Mutating a minibinder against a DUF3127 domain-containing protein

The target is a DUF3127 domain-containing protein, with this sequence: MEVTGKIKVVGAEQQISASFKKRELVVTTDEQYPQSIMIEFVQDKADLLNSYNVGEDVKVSINLGGREWVNPQGETKYFNSIKGWRIERLATAQAPSPQSPPMPTAETFEPAVSFKEEEHDDLPF

The starting minibinder has this sequence: SAYTEYAVIALADYVMDELEYAESEADVNRIATSGVRIARDLANEYSAYEVREYLRNYVEQAKNPRHRRVLRILYDVADAKVNQ

Predicted complex (target, then binder):
């Protein structure tokens, strides 16, 4: 089972105990109505996220789990989990390296605004 | 406490998920050994009594015999700490 989309959050490592850790990854899906899916990477799998950053397009392999649990007070609780065990970059239409500045619009043509600051540079400024 | 409950849920969930992909008794033993180390840390860092009681509930509610066997080992770790 897989989740495809763009990384929104790479969570900091959470040390649950001296020998137990996890990290949380949030991926925004590429759907008509995007979803922000939180995926847990537990123990050694947390290290898979060390080389990933917000904004990257990824495919995450997951295990979907769910449990019923009755606590000591007799309350029934249900827990869903989404656990990641593999992550890979999508090598699709996007050129990796200089992701061509999508458009020269921003930097080279001045723009306007930004470009312009002062640019405007001239001044009035 | 809610923090102890979260930690035990995370441990139990991790161990049961790993056991679903165990292909041999060697895998089960490896998973159990990892779980014992974590359970010991939880019993030392959180209330050992609460850790034991949350694990007891997992043992009692487990339907899968492989899960129950390993969860009972984790319970025994916490129980040993409570009885020190």
């Amino acid at each position: 089972m897989e989740v495809t989309g763009k990384i929104k959050v790479v969570g900091a490592e959470q040390q649950i105990s001296a020998s137990f850790k996890k990290r949380e990854l949030v991926v925004t899906t590429d759907e008509q109505y995007p979803q922000s899916i939180m995926i847990e990477f537990v123990q050694d799998k947390a290290d898979l996220l060390n080389s990933y950053n917000v904004g990257e397009d990824v495919k995450v392999s997951i295990n979907l789990g769910g449990r019923e649990w009755v606590n000591p007070q007799g309350e029934t609780k249900y827990f869903n989990s989404i656990k990641g065990w593999r992550i890979e970059r999508l090598a699709t239409a996007q050129a990796p390296s200089p992701q061509s500045p999508p458009m020269p619009t921003a930097e080279t043509f001045e723009p306007a605004v930004s470009f312009k600051e002062e640019e405007h540079d001239d001044l009035p400024f | 406490s809610a923090y102890t409950e979260y930690a035990v849920i995370a441990l139990a969930d991790y161990v049961m998920d790993e056991l679903e992909y165990a292909e041999s008794e060697a895998d089960v033993n490896r998973i159990a050994t990892s779980g014992v180390r974590i359970a010991r840390d939880l019993a030392n860092e959180y209330s050992a009594y609460e850790v034991r009681e949350y694990l007891r509930n997992y043992v009692e509610q487990a339907k899968n015999p492989r899960h129950r066997r390993v969860l009972r080992i984790l319970y025994d770790v916490a129980d040993a700490k409570v009885n020190q």

Every structure and every effect on binding described here is predicted by computer rather than measured.

1. Problem: Tyr14, on the binder's helix 1, rests against target Phe20, Val42 and Gln43. What follows from mutating Tyr14 to Ala? Solution: Computed binding goes down sharply, and the starting design remains the running best. No reliable bound structure emerges, probably because a methyl group cannot cover the surface that the aromatic ring does.

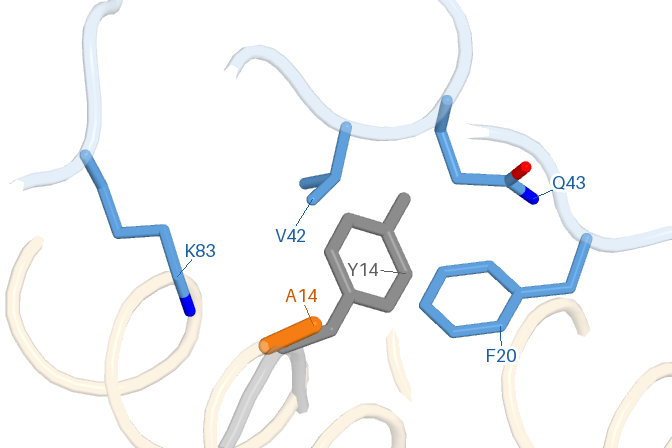
Tyr14 to Ala, with the old side chain gray, the new one orange, and target Phe20, Val42, Gln43 and Lys83 blue. Here and below, any dashes link polar atoms that lie close in one sampled model; the text counts only contacts that most of the models share.

2. Problem: Binder Tyr6 (helix 1) hydrogen-bonds to target Lys22, and binder Asp41 (helix 2) to the side chain and backbone of target Ser19. How does a design with Tyr6 to Trp and Asp41 to Ala fare? Solution: It is predicted to bind worse. Its placement is uncertain, but both mutations remove hydrogen-bonding oxygens, so either could be responsible.

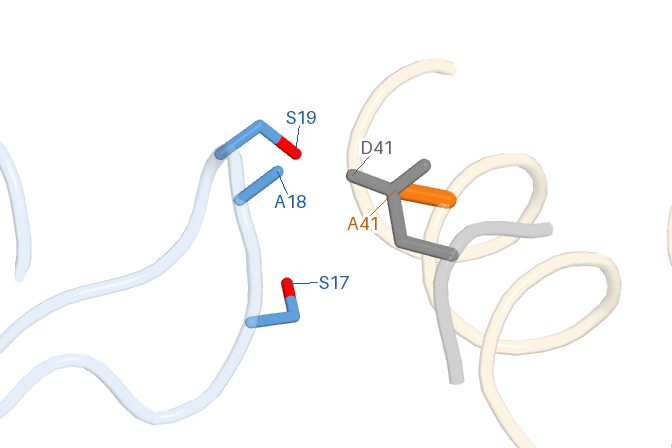
Asp41 to Ala beside target Ser17, Ala18 and Ser19.

3. Problem: Binder Ala7, on helix 1, only grazes target Ile16 and Phe20. What does Ala7 to Met do? Solution: Predicted binding is reduced. With no trustworthy model of the complex to inspect, we can only suspect that the longer side chain lacks room.

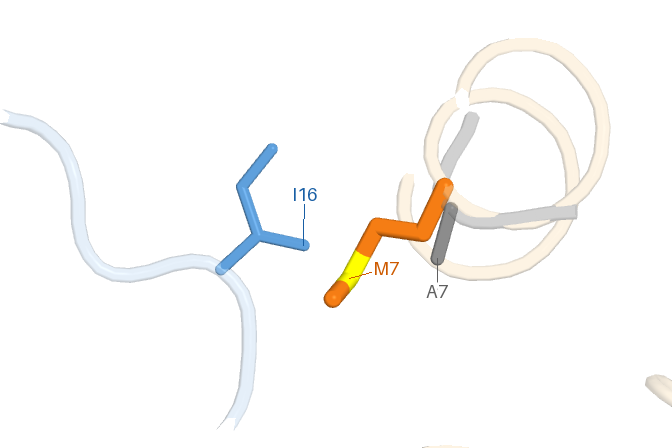
Ala7 to Met near target Ile16.

4. Problem: Binder Leu42 (helix 2) just reaches target Ile16 and Ser17, while binder Tyr58 (helix 3) lies against target Trp69. What comes of Leu42 to Tyr with Tyr58 to Phe? Solution: The modelled interface improves, and this design becomes the running best. Tyr42 settles onto target Ile16 and Ser17, and Phe58 touches target Phe79 as well as Trp69. Fuller coverage of these two hydrophobic patches probably helps, though the credit cannot be divided.

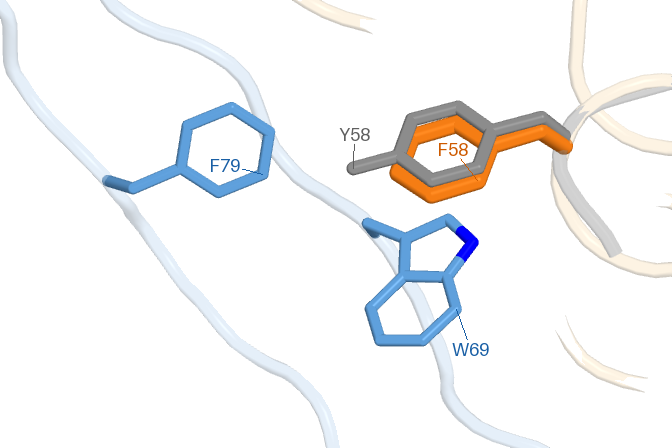
Tyr58 to Phe with target Trp69 and Phe79.

5. Problem: Binder Tyr21 (helix 1) touches and hydrogen-bonds to target Asn63, and binder Tyr54 (helix 3) leans on target Trp69 and Pro72. What if we mutate Tyr21 to Asn and Tyr54 to Trp? Solution: The result is a large predicted loss, without a dependable bound arrangement. Asparagine may be too short to replace one tyrosine, or tryptophan too bulky to replace the other.

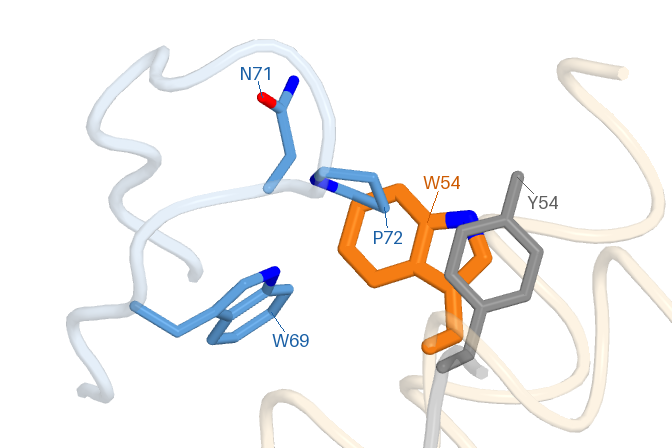
Tyr54 to Trp with target Trp69, Asn71 and Pro72.

6. Problem: Binder Glu5 (helix 1) touches target Trp69, hydrogen-bonds to Asn71 and forms a salt bridge with Lys77. Binder Glu45 (helix 2) touches target Ser17 and hydrogen-bonds to the Ala18 backbone. Where do Glu5 to Leu and Glu45 to Arg lead? Solution: Predicted binding is greatly reduced. The binder cannot be placed with confidence. Leucine's inability to make Glu5's polar contacts is a plausible cause, although the charge reversal at position 45 may contribute.

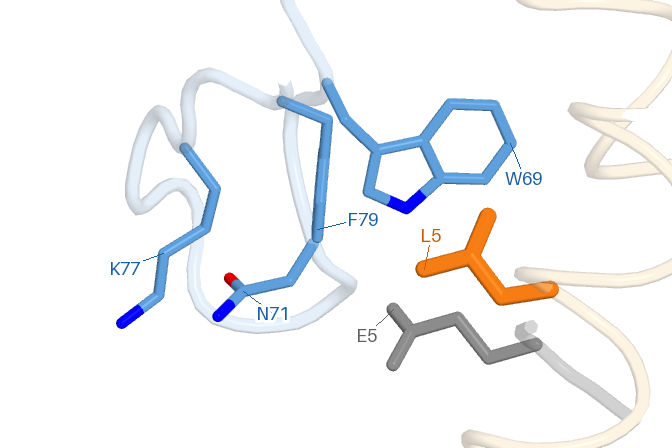
Glu5 to Leu among target Trp69, Asn71, Lys77 and Phe79.

7. Problem: Binder Asn57 (helix 3) touches target Trp69 and Pro72 and hydrogen-bonds to the Val70 backbone, while binder Glu5 reaches target Trp69, Asn71 and Lys77. What is the effect of Glu5 to Asp with Asn57 to Asp? Solution: The modelled interface deteriorates severely. Asp5 makes no lasting contact, and Asp57 keeps only target Trp69. Aspartate seems too short at position 5, and at 57 its side chain has no hydrogen to donate to a backbone carbonyl.

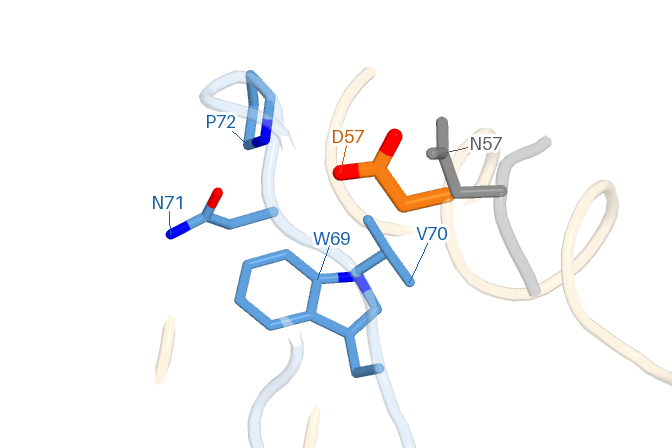
Asn57 to Asp beside target Trp69, Val70, Asn71 and Pro72.

8. Problem: Binder Asp13 (helix 1) forms salt bridges with target Arg67 and Lys83 and touches Phe79; binder Glu45 meets target Ser17 and Ala18. What do Asp13 to Ile and Glu45 to Val bring? Solution: Predicted binding is essentially unchanged, and neither mutation is kept. Ile13 retains only target Phe79, and Val45 has no stable partner. Binder Asp17, however, takes over both salt bridges, which may offset the losses.

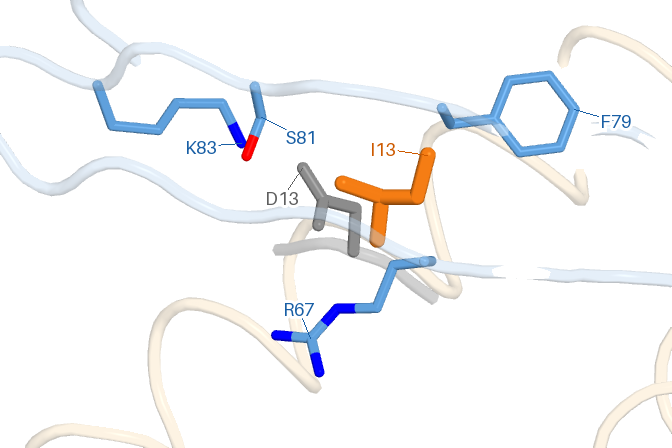
Asp13 to Ile with target Arg67, Phe79, Ser81 and Lys83.

9. Problem: Binder Ala10 (helix 1) brushes target Ile16 and Phe20, and binder Asn57 meets target Trp69, Pro72 and the Val70 backbone. How do Ala10 to Leu and Asn57 to Arg perform together? Solution: Computed binding goes up substantially, and both mutations join the running best. Leu10 nestles against target Ile16 and Phe20, while Arg57 keeps the contact with target Trp69 and the hydrogen bond to Val70. Leucine plausibly fills a hydrophobic gap, but this design alone cannot separate the two effects.

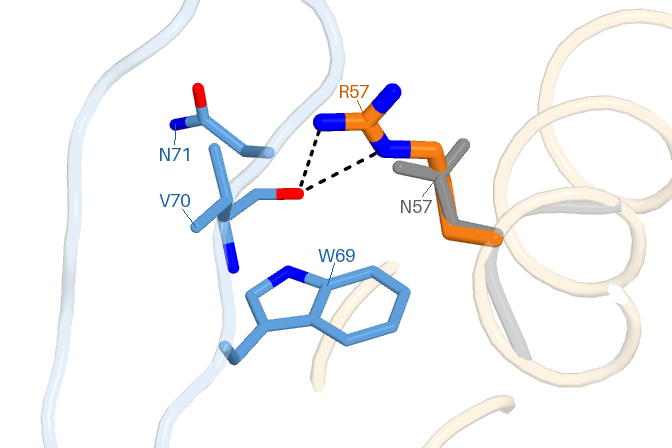
Asn57 to Arg with target Trp69, Val70 and Asn71, the old binder overlaid on the new pose.

10. Problem: In the running best, neither binder Glu20 (helix 1) nor binder Arg68 (helix 4) consistently touches the target. What happens with Glu20 to Lys and Arg68 to Lys? Solution: There is a predicted loss. Neither lysine holds on to the target, so direct contacts do not explain it.

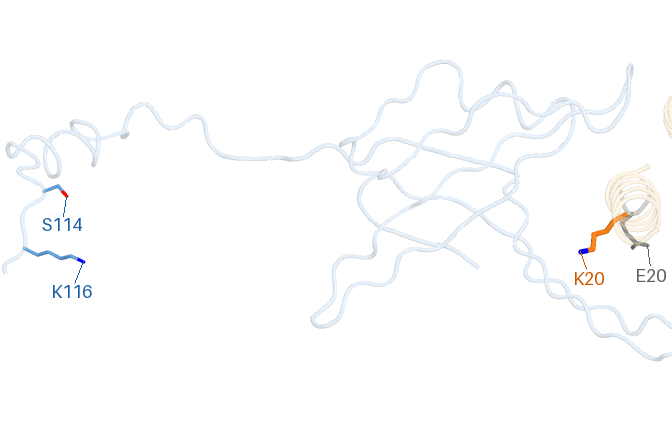
Glu20 to Lys, shown with target Ser114 and Lys116.

11. Problem: Binder Asp41 now hydrogen-bonds to target Ser17 and Ser19 and touches Ala18. Binder Tyr46, in a loop, hydrogen-bonds to the backbone of target Ile16. What should we expect of Asp41 to Lys with Tyr46 to Trp? Solution: This design is predicted to bind much worse. The binder shifts, Lys41 merely skims target Asp121, and Trp46 finds no regular partner. Losing the hydrogen bonds along target residues 16 to 19 probably removes an anchor.

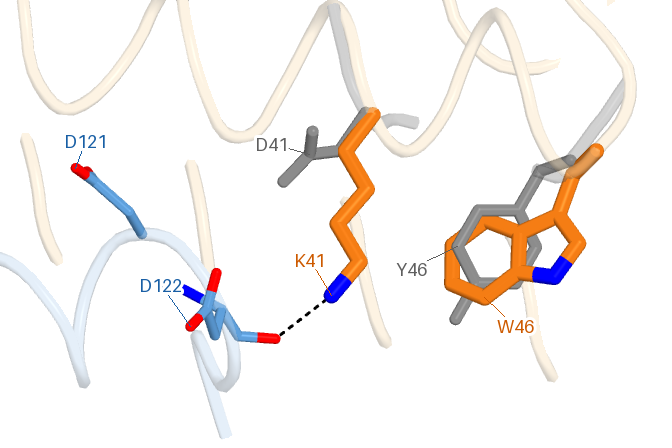
Asp41 to Lys and Tyr46 to Trp with target Asp121 and Asp122, the old binder overlaid on the new pose.

12. Problem: Binder Asp13 pairs with target Arg67, while binder Val59 (helix 3) has no consistent target contact. What about Asp13 to Trp with Val59 to Tyr? Solution: Computed binding goes down. Trp13 lies against target Arg67 and Phe79, and Tyr59 stays unengaged. Since design 8 tolerates an uncharged position 13, added bulk at either site is a likelier cause than the lost charge.

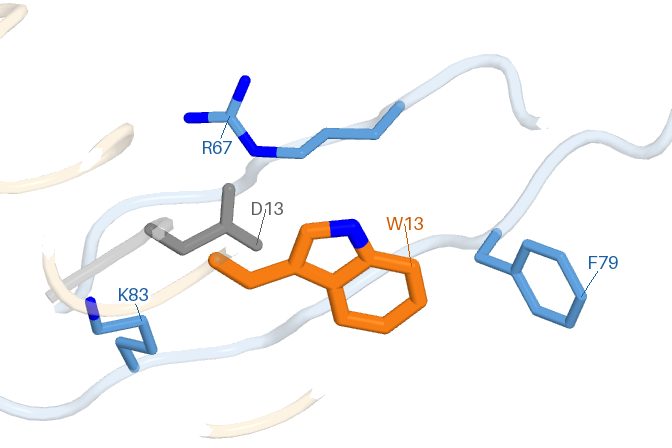
Asp13 to Trp with target Arg67, Phe79 and Lys83.

13. Problem: Binder Tyr6 hydrogen-bonds to target Lys22 and Glu40, and binder Ile38 (helix 2) sits against target Phe20. How does the design respond to Tyr6 to His and Ile38 to Tyr? Solution: The predicted loss is large. His6 keeps only target Glu40. Tyr38 touches target Ser19 and Phe20 and hydrogen-bonds to Gln43, but binder Asp41 loses target Ser17 and binder Tyr42 loses target Ile16. The new ring may displace its neighbours, and the missing bond to target Lys22 may also matter.

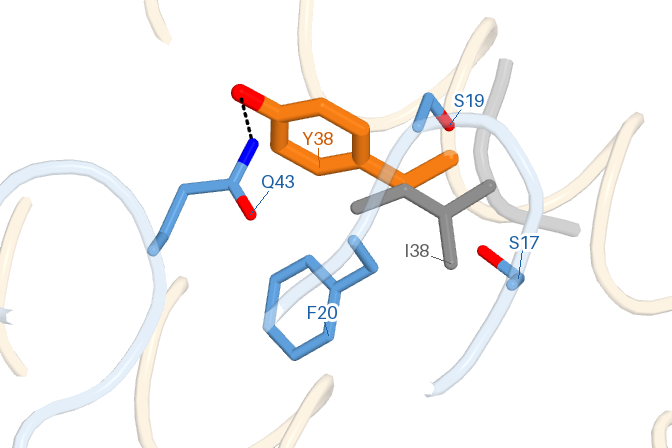
Ile38 to Tyr among target Ser17, Ser19, Phe20 and Gln43.

14. Problem: Binder Ile9 (helix 1) contacts target Trp69 and Phe79, whereas binder Asn64, in a loop, has no settled target partner. What results from Ile9 to Met and Asn64 to Gln? Solution: The modelled interface deteriorates. Met9 keeps target Phe79 but loses Trp69, and Gln64 gains nothing. This points tentatively to position 9.

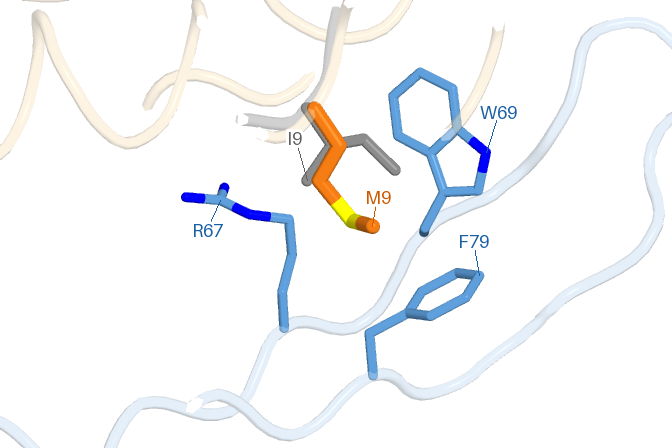
Ile9 to Met with target Arg67, Trp69 and Phe79.

15. Problem: Binder Glu20 makes no persistent contact with the target. What does Glu20 to Asp do on its own? Solution: Predicted binding is improved, making this the running best. Asp20 only brushes target Arg67, but the binder shifts: its Glu5 hydrogen-bonds to target Asn71, its Met16 meets target Arg67, and its Asp17 pairs with target Lys83. Other contacts lapse, so any benefit probably comes from the overall repositioning.

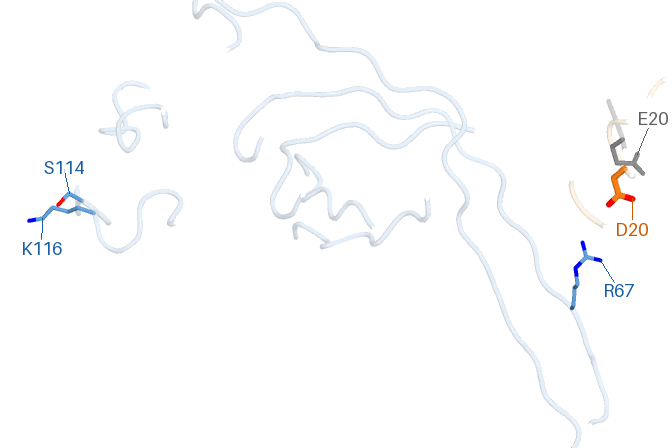
Glu20 to Asp with target Arg67, Ser114 and Lys116.

16. Problem: Binder Arg57 lies along target Trp69, Asn71 and Pro72 and hydrogen-bonds to the backbone of Val70 and Asn71. How does Arg57 to Ser compare? Solution: Computed binding stays about level, and the running best keeps arginine. Ser57 touches target Trp69 and Pro72 and hydrogen-bonds to Trp69 and the Val70 backbone. A small donor apparently suffices, which suggests, without proving it, that binder Leu10 supplies much of the predicted gain in design 9.

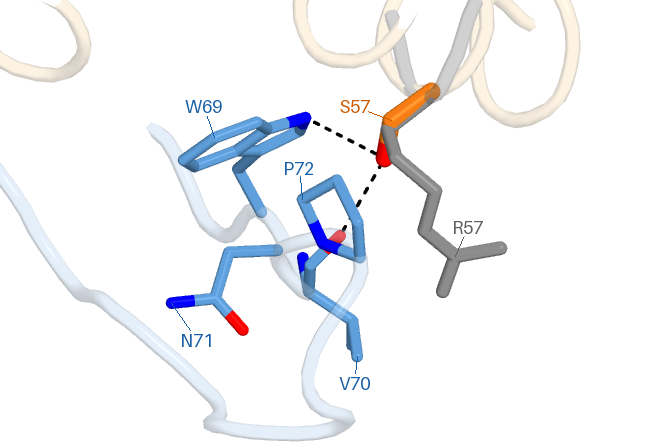
Arg57 to Ser beside target Trp69, Val70, Asn71 and Pro72.

17. Problem: Binder Ile9 still spans target Trp69 and Phe79. What happens when Ile9 to Met is the only mutation? Solution: The design is predicted to bind worse. Met9 again loses target Trp69, and binder Glu45 again releases target Ser17 and Ala18. Branched isoleucine probably fits against the two rings better than flexible methionine does.

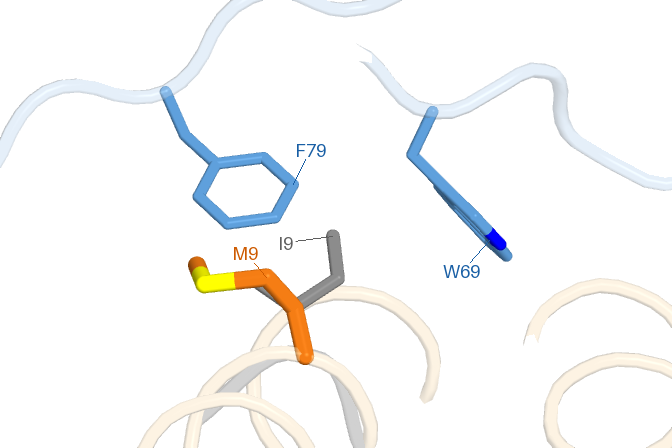
Ile9 to Met with target Trp69 and Phe79.

18. Problem: Binder Asp17 (helix 1) forms a salt bridge with target Lys83, and binder Tyr54 covers target Trp69 and Pro72. What follows from Asp17 to Gln with Tyr54 to Gly? Solution: Computed binding goes down steeply. Gln17 touches target Asn63 and Lys83 without the charge pairing, Gly54 has no stable contact, and binder Glu5 loses target Asn71 and Lys77. Both mutations may contribute, with glycine perhaps loosening helix 3 as well as removing a ring.

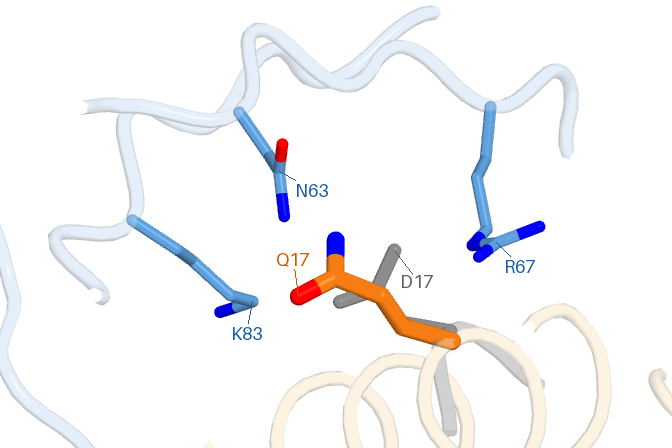
Asp17 to Gln with target Asn63, Arg67 and Lys83.

19. Problem: Binder Arg57 and Gln61, both on helix 3, hydrogen-bond to the target backbone at Val70, and the arginine also at Asn71. What do Arg57 to Phe and Gln61 to Phe produce? Solution: Predicted binding is reduced. Phe57 lies along target Trp69 through Pro72 and Phe61 touches target Val70, but the backbone hydrogen bonds disappear. Nonpolar contact seems a poor substitute where the target presents polar backbone groups.

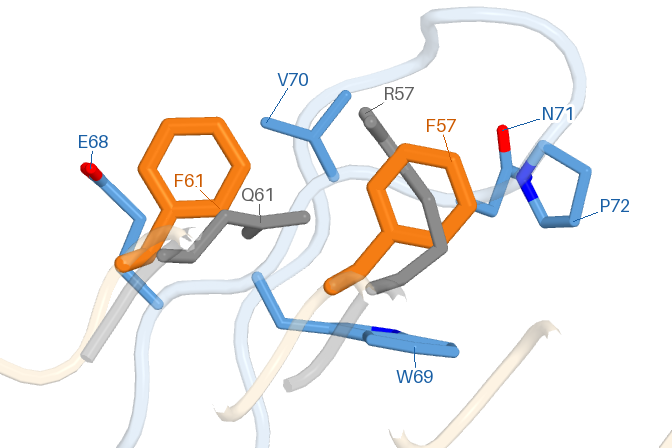
Arg57 to Phe and Gln61 to Phe along target Glu68 through Pro72.

The best design overall is design 15, which is predicted to bind far better than the start. It carries Ala10 to Leu, Glu20 to Asp, Leu42 to Tyr, Asn57 to Arg and Tyr58 to Phe, and its interface is modelled with confidence.

Its sequence is: SAYTEYAVILLADYVMDELDYAESEADVNRIATSGVRIARDYANEYSAYEVREYLRRFVEQAKNPRHRRVLRILYDVADAKVNQ

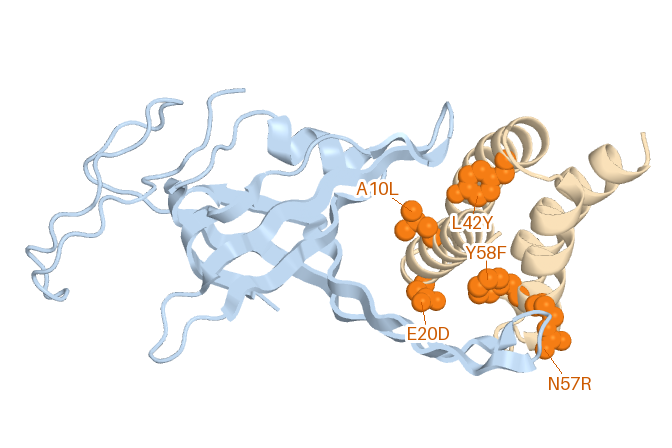
The whole final complex, with the target pale blue, the binder pale orange and the side chains that differ from the start as orange spheres.

What does this target want from a binder? The predictions favor close coverage of two hydrophobic patches. Around target Ile16 and Phe20, they favor aliphatic side chains at binder positions 10 and 38 and tyrosines at 14 and 42. Around target Trp69 and Phe79, they favor isoleucine at binder position 9, tyrosine at 54 and phenylalanine at 58. Single mutations support Ile9 and Tyr14, while the other preferences are inferred from pairs.

Beside these patches, the predictions favor matching polar groups. Binder Asp41 and Tyr46 hydrogen-bond to target residues 16 to 19, binder Tyr6 and Glu5 reach target Lys22 and Lys77 respectively, and donors at binder positions 57 and 61 meet the backbone of target Val70. Arginine and serine serve about equally at 57. Near target Arg67 and Lys83, an acidic face of helix 1 is favored, with aspartate at binder position 20 and at 17, where it may be able to stand in for Asp13.

The predictions disfavor methionine at binder positions 7 and 9, and alanine at 14. Less directly, they warn against shortening binder Glu5, reversing the charge at 20 or 41, enlarging 13 or 38, removing the ring at 54, and trading hydrogen bonds to the target backbone for nonpolar contact.